# Reshaping an antibody interface on a PqqD family protein

A lone histidine sits on a helix in the middle of this binding site, with phenylalanines close by and a string of acidic residues to one side. The target is a PqqD family protein from Agromyces, and the binder is an antibody Fv.

Target sequence: MRYALAADVGLEASGDAIYLAPLPDGPILALDGVAALIFTEATQGNREHLVDRVVAQVDGPVEEIAFHVDAFVHDLVARGLLVEEAA

Starting design: VH: QVQLVQSGAEVKKPGASVKVSCKASGYNFTNDKINWMRQAPGQGLEWMGWIYLLFGITKYADKFQGRVTFTLDTSISTAYMELSRLRSDDTAVYYCARSQMMTGLFDYWGQGTLVTVSS VL: DVVMTQSPLSLPVTLGQPASISCRSSQSLLASNGNTYLHWYLQKPGQSPQLLIYKVSKRESGVPDRFSGSGSGTDFTLKISRVEAEDVGVYYCMQTVRIPPTFGQGTKLEIK

Backbone model:
Amino acid sequence: MRYALAADVGLEASGDAIYLAPLPDGPILALDGVAALIFTEATQGNREHLVDRVVAQVDGPVEEIAFHVDAFVHDLVARGLLVEEAA
Amino acid sequence: QVQLVQSGAEVKKPGASVKVSCKASGYNFTNDKINWMRQAPGQGLEWMGWIYLLFGITKYADKFQGRVTFTLDTSISTAYMELSRLRSDDTAVYYCARSQMMTGLFDYWGQGTLVTVSS
Amino acid sequence: DVVMTQSPLSLPVTLGQPASISCRSSQSLLASNGNTYLHWYLQKPGQSPQLLIYKVSKRESGVPDRFSGSGSGTDFTLKISRVEAEDVGVYYCMQTVRIPPTFGQGTKLEIK
Repeated sequence: MRYALAADVGLEASGDAIYLAPLPDGPILALDGVAALIFTEATQGNREHLVDRVVAQVDGPVEEIAFHVDAFVHDLVARGLLVEEAA
Repeated sequence: QVQLVQSGAEVKKPGASVKVSCKASGYNFTNDKINWMRQAPGQGLEWMGWIYLLFGITKYADKFQGRVTFTLDTSISTAYMELSRLRSDDTAVYYCARSQMMTGLFDYWGQGTLVTVSS
Repeated sequence: DVVMTQSPLSLPVTLGQPASISCRSSQSLLASNGNTYLHWYLQKPGQSPQLLIYKVSKRESGVPDRFSGSGSGTDFTLKISRVEAEDVGVYYCMQTVRIPPTFGQGTKLEIK
């Protein structure tokens, strides 16, 4: 299982930020810092180890990281920006 | 320069609600959390919860669940804390403080808002 | 919740003398990434709290080097090598290893 960018969502990387927008005229969501990291890890690896991959790259306690990763990804799915897929 | 400016002191009766504002300036109002703490007179600090600015995702301390609501108005870079069904032991100075998404470090604090609950 | 216990709660000190504040947690503050999330704040009279020391021993920018932090696991210490008048206030330890973050009761440092 992994997350994928939803159909009809544009993605552009510029500098340290990721920009997502529902096409053609949806509002732009800018992700940077840890938010961009979580998005990148969610879409480029299996869901099962997503928290572990984020923990390896950030300075923060595991319980707080796990809570934020879960909440953030679920919010992107709820907004229709990510979908769950079989790996 | 990051600044957090809170609304002025409030006097309330038991049973009422209070809404404290926290206006941010000097940074993008997107990737941070606004935390809310309170400090009763002569007492220590108590964490009430946070709101994640990007999506409005909230976490409330169990003690305040059901009585507190955090909201945002991104158009004016302002976070709000509303506490309902006030009682005398809610008398305290209420603080907002910034932390970055993953860290628990409260690096910038508002000046505090005294809320007095008395009959 | 992680209970943070400070001692002493009141600390009168003579100007120029050292001061030491203890903080003990009800469970280890060592995270699986090897960091220990124990922090110290100072609240000067009439002011908001300000970050002093983070992750046990790291001084925040602008904090004088007379402040130092040490400890591990569940036992931590903040030391001031020579107390100055501007050091008056209430010192809090805080943990961020578990949700909710929790504070110690505070240690009021006063000049006697």

Nothing here is measured in a lab: every structure and outcome is a computed prediction. Each step tests one or two swaps against the baseline, the best design so far. Numbering runs sequentially along each chain. Binder residues are labelled heavy-chain or light-chain, and numbered residues without a label belong to the target.

## 1. Heavy-chain I57M and light-chain R98N

Heavy-chain Ile57 rests on Ala71, and light-chain Arg98 forms a salt bridge with Glu63. With both swapped, predicted affinity is diminished versus the baseline. The variant cannot be placed reliably on the target. Losing the charge pair is a plausible cause, but the swaps are not tested separately.

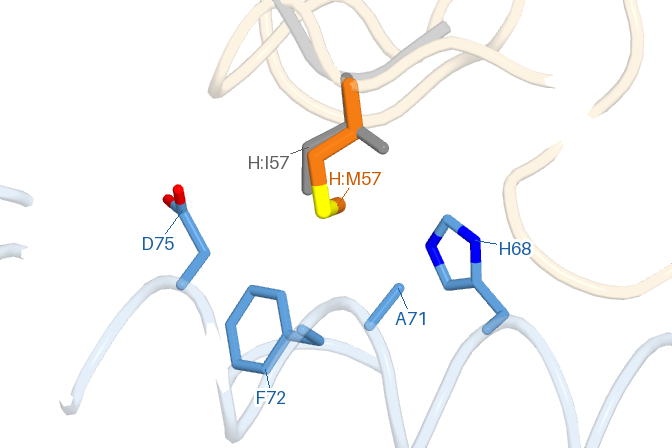
Heavy-chain I57M near His68, Ala71, Phe72 and Asp75, with the old side chain gray, the new one orange and target residues blue. In every panel, a dashed line is a polar contact in that particular model; the text counts only contacts that most of the models share.

## 2. Heavy-chain N31E

Heavy-chain Asn31 hydrogen-bonds to the side chain and backbone of Asp32. Introducing glutamate keeps predicted affinity about level, so the baseline stands. Those bonds give way to neighboring negative charges, while other contacts rearrange. Gains such as heavy-chain Trp50 packing against Glu64 may offset the cost.

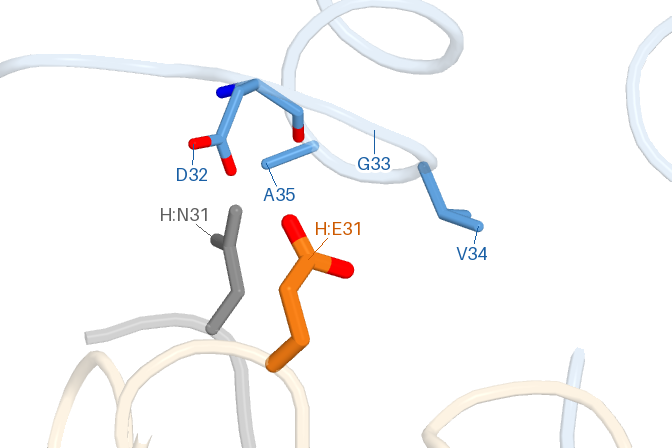
Heavy-chain N31E beside Asp32, Gly33, Val34 and Ala35.

## 3. Light-chain N33L and Y37L

Light-chain Asn33 and light-chain Tyr37 both hydrogen-bond to the Gly60 backbone. The tyrosine also bonds to Asp59 and lies against Gly60 and Pro61. For the binder carrying both leucines, modelled association is strongly disfavored. No dependable binding geometry emerges. Leucine side chains cannot form hydrogen bonds, so the pair probably loses its hold on this target loop.

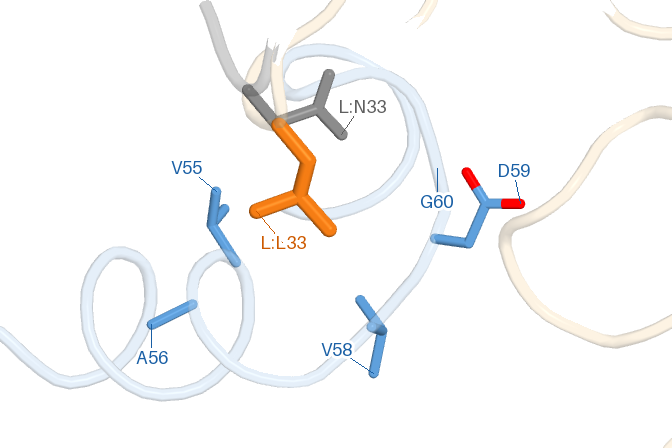
Light-chain N33L, laid onto the earlier design's pose, near Val58, Asp59 and Gly60.

## 4. Heavy-chain G104Y

Heavy-chain Gly104, in CDR-H3, only grazes Glu64. With tyrosine in place, the binder is expected to bind about the same, and the swap is not kept. The tyrosine packs against Glu64 and hydrogen-bonds to it. That may merely repay the cost of displacing water from the carboxylate.

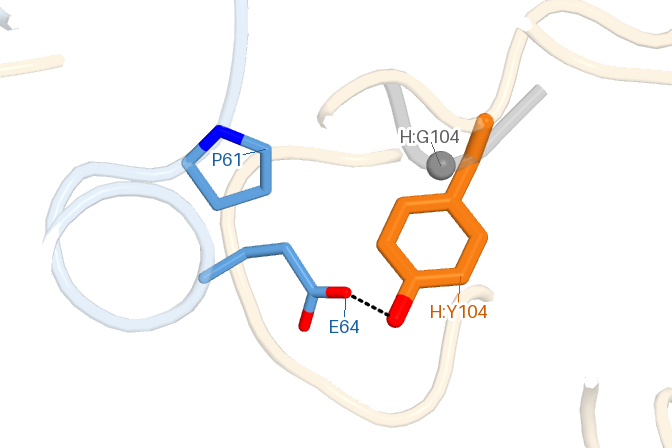
Heavy-chain G104Y with Pro61 and Glu64.

## 5. Light-chain T96V

Light-chain Thr96, in CDR-L3, makes marginal contact with Pro61 and Glu64. T96V yields a much tighter predicted binder and becomes the baseline.

Valine packs against Pro61, and heavy-chain Met101 reaches Ala35, though some contacts with His68 and Glu64 disappear. Valine has nearly threonine's shape, with a methyl replacing the hydroxyl. The likely benefit is a fully nonpolar surface facing the proline ring.

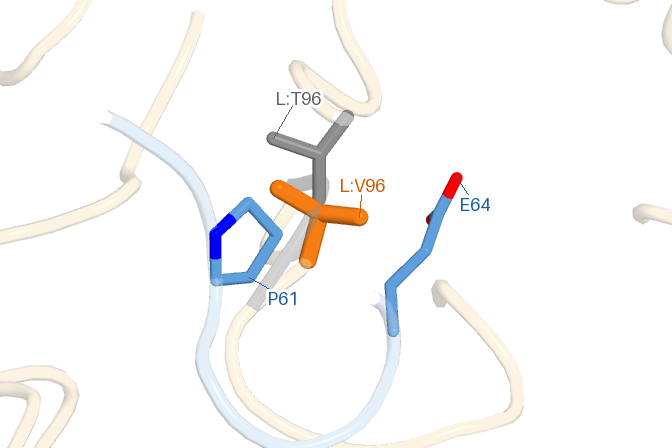
Light-chain T96V with Pro61 and Glu64.

## 6. Heavy-chain K59I and light-chain Y37A

Heavy-chain Lys59 lies against Phe67, while light-chain Tyr37 engages Asp59, Gly60 and Pro61. After these swaps, predicted affinity is greatly diminished. The complex is too uncertain for contacts to be read. Alanine removes both ring and hydroxyl, a plausible cause, though the heavy-chain swap may contribute.

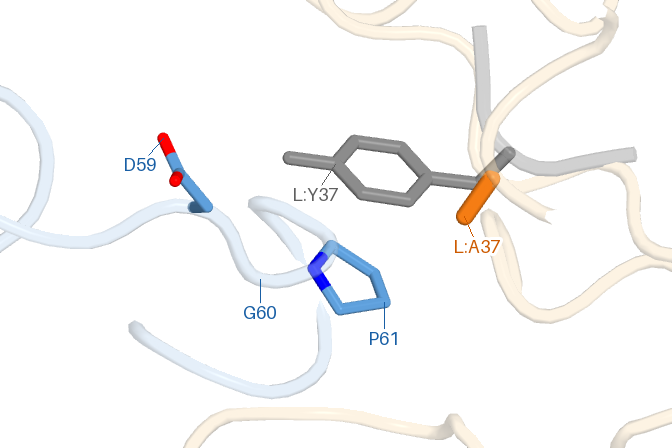
Light-chain Y37A with Asp59, Gly60 and Pro61.

## 7. Heavy-chain Y52K and light-chain Y37F

Heavy-chain Tyr52 contacts His68 and Phe72, and light-chain Tyr37 bonds to Asp59 and the Gly60 backbone. Introducing lysine and phenylalanine sharply lowers predicted affinity.

Phenylalanine still covers the loop but makes no hydrogen bonds, and lysine scarcely reaches the two target rings. Either loss could explain the drop, which comes despite new bonds from CDR-H1 to Asp32, Val34 and Ala35.

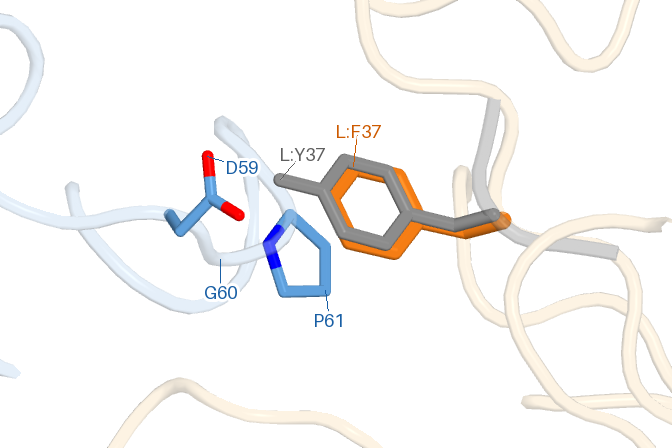
Light-chain Y37F with Asp59, Gly60 and Pro61.

## 8. Light-chain S32L

Light-chain Ser32 brushes Val62. For the binder carrying S32L, computed association is disfavored relative to the baseline. Leucine touches Val62 just as lightly, and the contacts do not explain the decline.

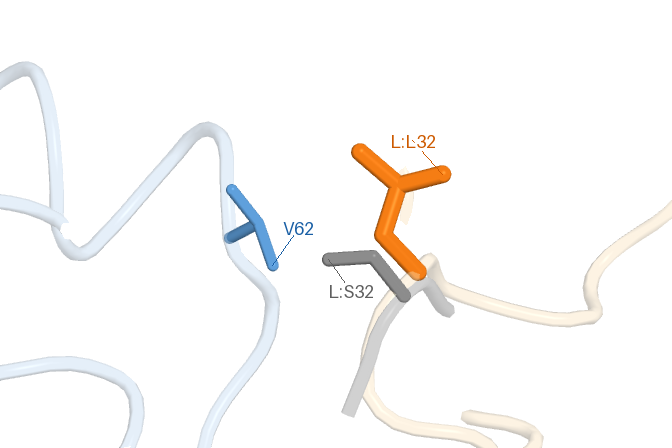
Light-chain S32L near Val62.

## 9. Heavy-chain T58L

Heavy-chain Thr58 has only a faint contact with Phe67. With leucine in place, the binder is expected to bind far worse. Leucine also stays at the fringe, but heavy-chain Tyr52 loses its packing against His68 and Phe72. The effect may be indirect, with the beta-branched threonine helping to hold CDR-H2 in shape.

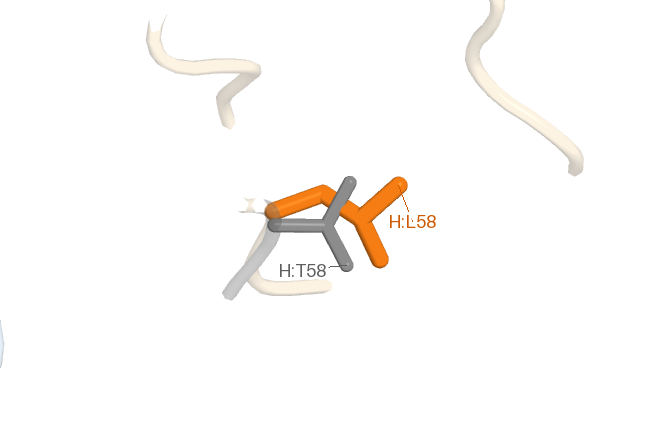
Heavy-chain T58L, with no target residue close enough to draw.

## 10. Light-chain Y37R

This step changes only light-chain Tyr37, the partner of Asp59, Gly60 and Pro61. Y37R makes a much looser predicted binder, with no trustworthy placement on the target. Arginine could in principle pair with Asp59, but it apparently cannot replace a rigid ring that packs on the loop while positioning a hydroxyl.

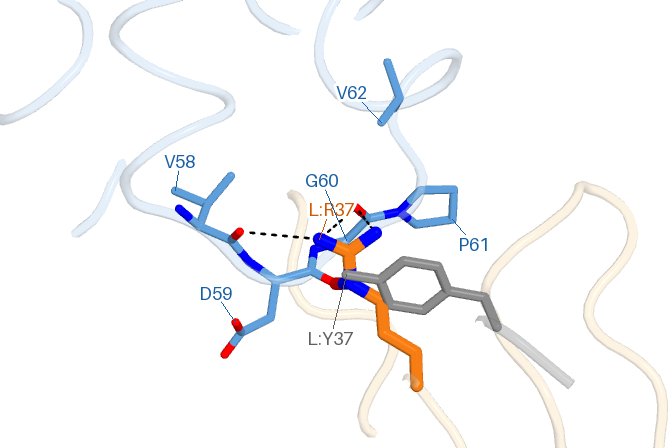
Light-chain Y37R beside the target stretch from Val58 to Val62.

## 11. Heavy-chain M102L

Heavy-chain Met102 nestles among Val34, Ile38, Val58, Ile65 and His68. With M102L, predicted affinity is retained, and the baseline is unchanged. The shorter leucine keeps Val34, Ile65 and His68, suggesting that covering this part of the hydrophobic patch is enough.

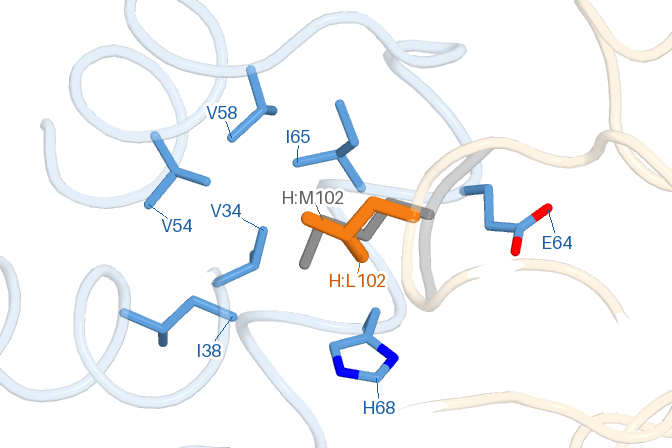
Heavy-chain M102L among Val34, Ile38, Val58, Ile65 and His68.

## 12. Heavy-chain L54I

Heavy-chain Leu54 just reaches Leu31. Introducing isoleucine lowers predicted affinity. The new side chain meets Phe72, but heavy-chain Tyr52 loses that ring, and heavy-chain Met101 loses His68. Branching nearer the backbone may disturb better-placed neighbors.

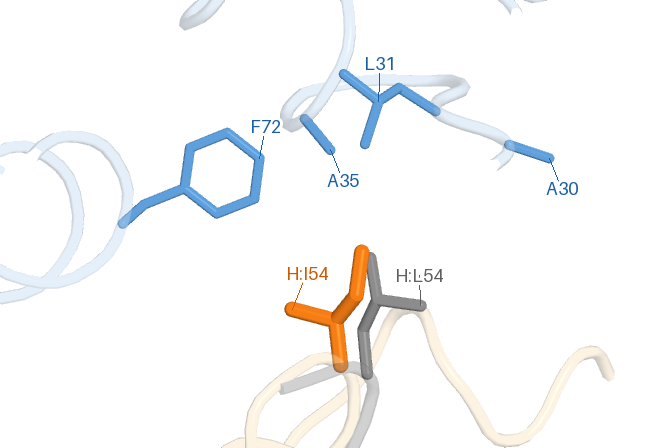
Heavy-chain L54I with Ala30, Leu31, Ala35 and Phe72.

## 13. Light-chain V96I

Light-chain Val96, adopted in step 5, sits against Pro61. For the binder carrying isoleucine, modelled association is on par with the baseline, so valine stays. Isoleucine preserves the proline contact, consistent with nonpolar character mattering more here than an extra carbon.

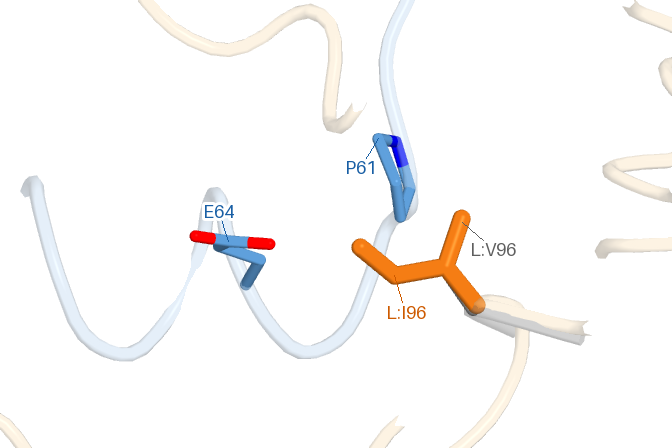
Light-chain V96I with Pro61 and Glu64.

## 14. Light-chain N35Y

Light-chain Asn35 hydrogen-bonds to Asp59. With tyrosine in place, the binder is expected to bind about equally well, and asparagine stays. Tyrosine hardly contacts Asp59. The lost bond seems dispensable, perhaps because light-chain Tyr37 and light-chain Lys55 also engage that carboxylate.

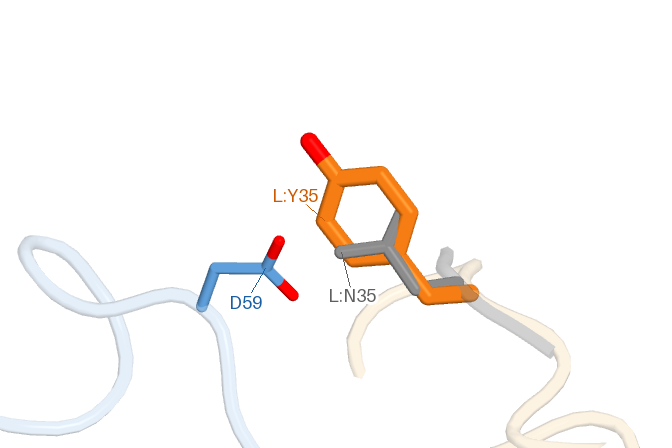
Light-chain N35Y near Asp59.

## 15. Heavy-chain K33R and light-chain N35D

Heavy-chain Lys33 forms a salt bridge with Glu64 and both bonds to and packs against His68. Light-chain Asn35 bonds to Asp59. Together, the swaps make a much looser predicted binder.

Arginine keeps the polar contacts but loses the packing, while aspartate puts a negative charge beside Asp59. Since step 14 tolerates losing the asparagine's bond, repulsion is a likelier cause than that loss, although arginine may share the blame.

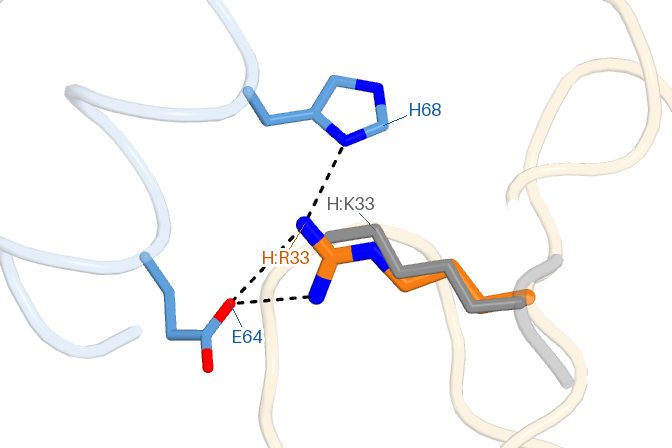
Heavy-chain K33R with Glu64 and His68.

## 16. Light-chain A31D

Light-chain Ala31 makes glancing contact with Val62. With A31D, predicted affinity is improved, and the swap joins the baseline. Aspartate packs against Val62 and hydrogen-bonds to its backbone. A backbone NH can donate a bond to a carboxylate, which probably explains why an acid suits this spot on an acidic surface.

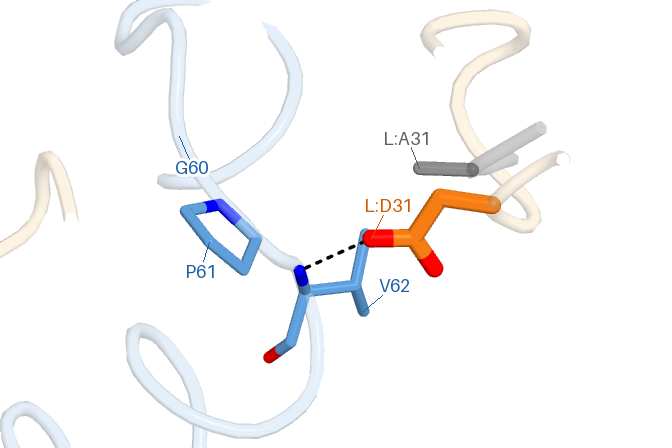
Light-chain A31D with Gly60, Pro61 and Val62.

## 17. Heavy-chain Q100D

Heavy-chain Gln100 lightly touches Glu64. Introducing aspartate lowers computed affinity. The new residue has no persistent target contact, heavy-chain Lys33 loses its bond to His68, and some packing on Phe72 and Ile38 disappears. Extra negative charge near Glu64 may unsettle the surrounding side chains.

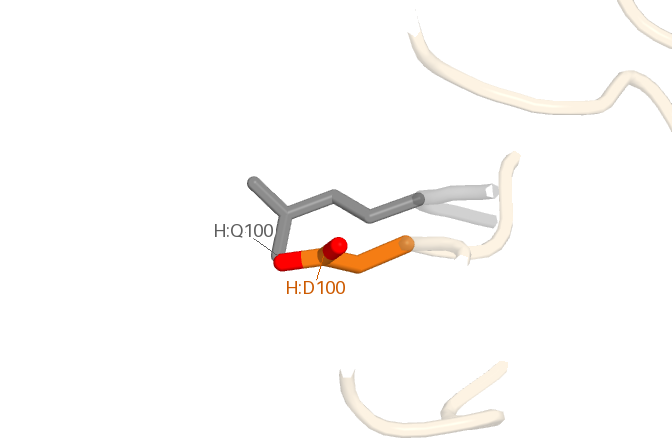
Heavy-chain Q100D, with no target residue near enough to show.

## 18. Heavy-chain F55L and light-chain I99F

Heavy-chain Phe55 contacts Leu29, Phe72, Asp75, Leu76 and Arg79. Light-chain Ile99 rests on Glu63 and bonds to it through its own backbone. For the binder carrying both swaps, predicted association is favored over the baseline, and both are kept.

Leucine retains most of the old packing and meets Arg79 through a backbone hydrogen bond instead. Phenylalanine keeps the Glu63 contacts and extends over Glu64 and Phe67. Heavy-chain Trp50 also gains a bond to Glu64. Broader coverage of the helix plausibly helps, but neither swap can be credited alone.

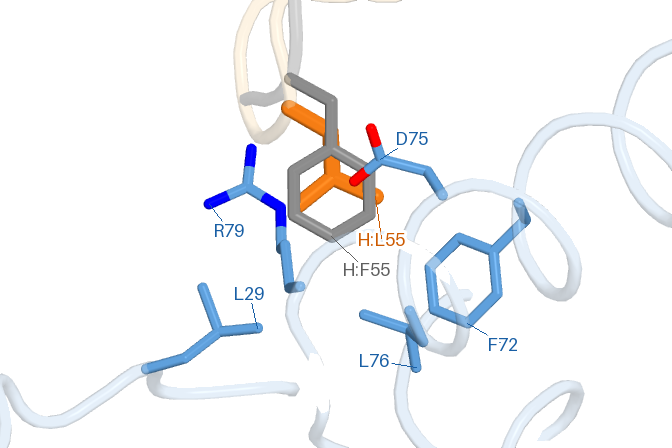
Heavy-chain F55L with Leu29, Phe72, Asp75, Leu76 and Arg79.

## The resulting design

The best design combines heavy-chain F55L with light-chain A31D, T96V and I99F. It is predicted to bind far better than the start, and its interface is modelled with confidence.

Final design: VH: QVQLVQSGAEVKKPGASVKVSCKASGYNFTNDKINWMRQAPGQGLEWMGWIYLLLGITKYADKFQGRVTFTLDTSISTAYMELSRLRSDDTAVYYCARSQMMTGLFDYWGQGTLVTVSS VL: DVVMTQSPLSLPVTLGQPASISCRSSQSLLDSNGNTYLHWYLQKPGQSPQLLIYKVSKRESGVPDRFSGSGSGTDFTLKISRVEAEDVGVYYCMQVVRFPPTFGQGTKLEIK

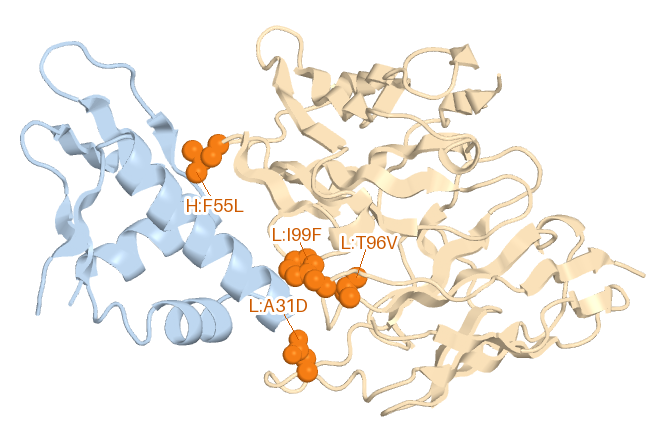
The whole final complex, with the target pale blue, the binder pale orange and side chains that differ from the start as orange spheres.

## What this target wants

Along the loop and helix start from Asp59 to Val62, the predictions favor tyrosine at light-chain 37, valine or isoleucine at light-chain 96 against Pro61, and aspartate at light-chain 31 to meet the Val62 backbone. Every variant lacking that tyrosine fares far worse, though only the arginine swap tests it alone.

The favored design pairs the target's acids with positive side chains: light-chain Lys55 with Asp59, light-chain Arg98 with Glu63 and heavy-chain Lys33 with Glu64. Around His68, it keeps aromatic heavy-chain Tyr52 and a nonpolar residue at heavy-chain 102, where methionine or leucine serves. Heavy-chain Leu55 and light-chain Phe99 are favored as a pair.

The predictions argue against aspartate at heavy-chain 100 and, less certainly, at light-chain 35. They also discourage leucine at light-chain 32 or heavy-chain 58 and isoleucine at heavy-chain 54, where the original residues seem to matter despite little direct contact with the target.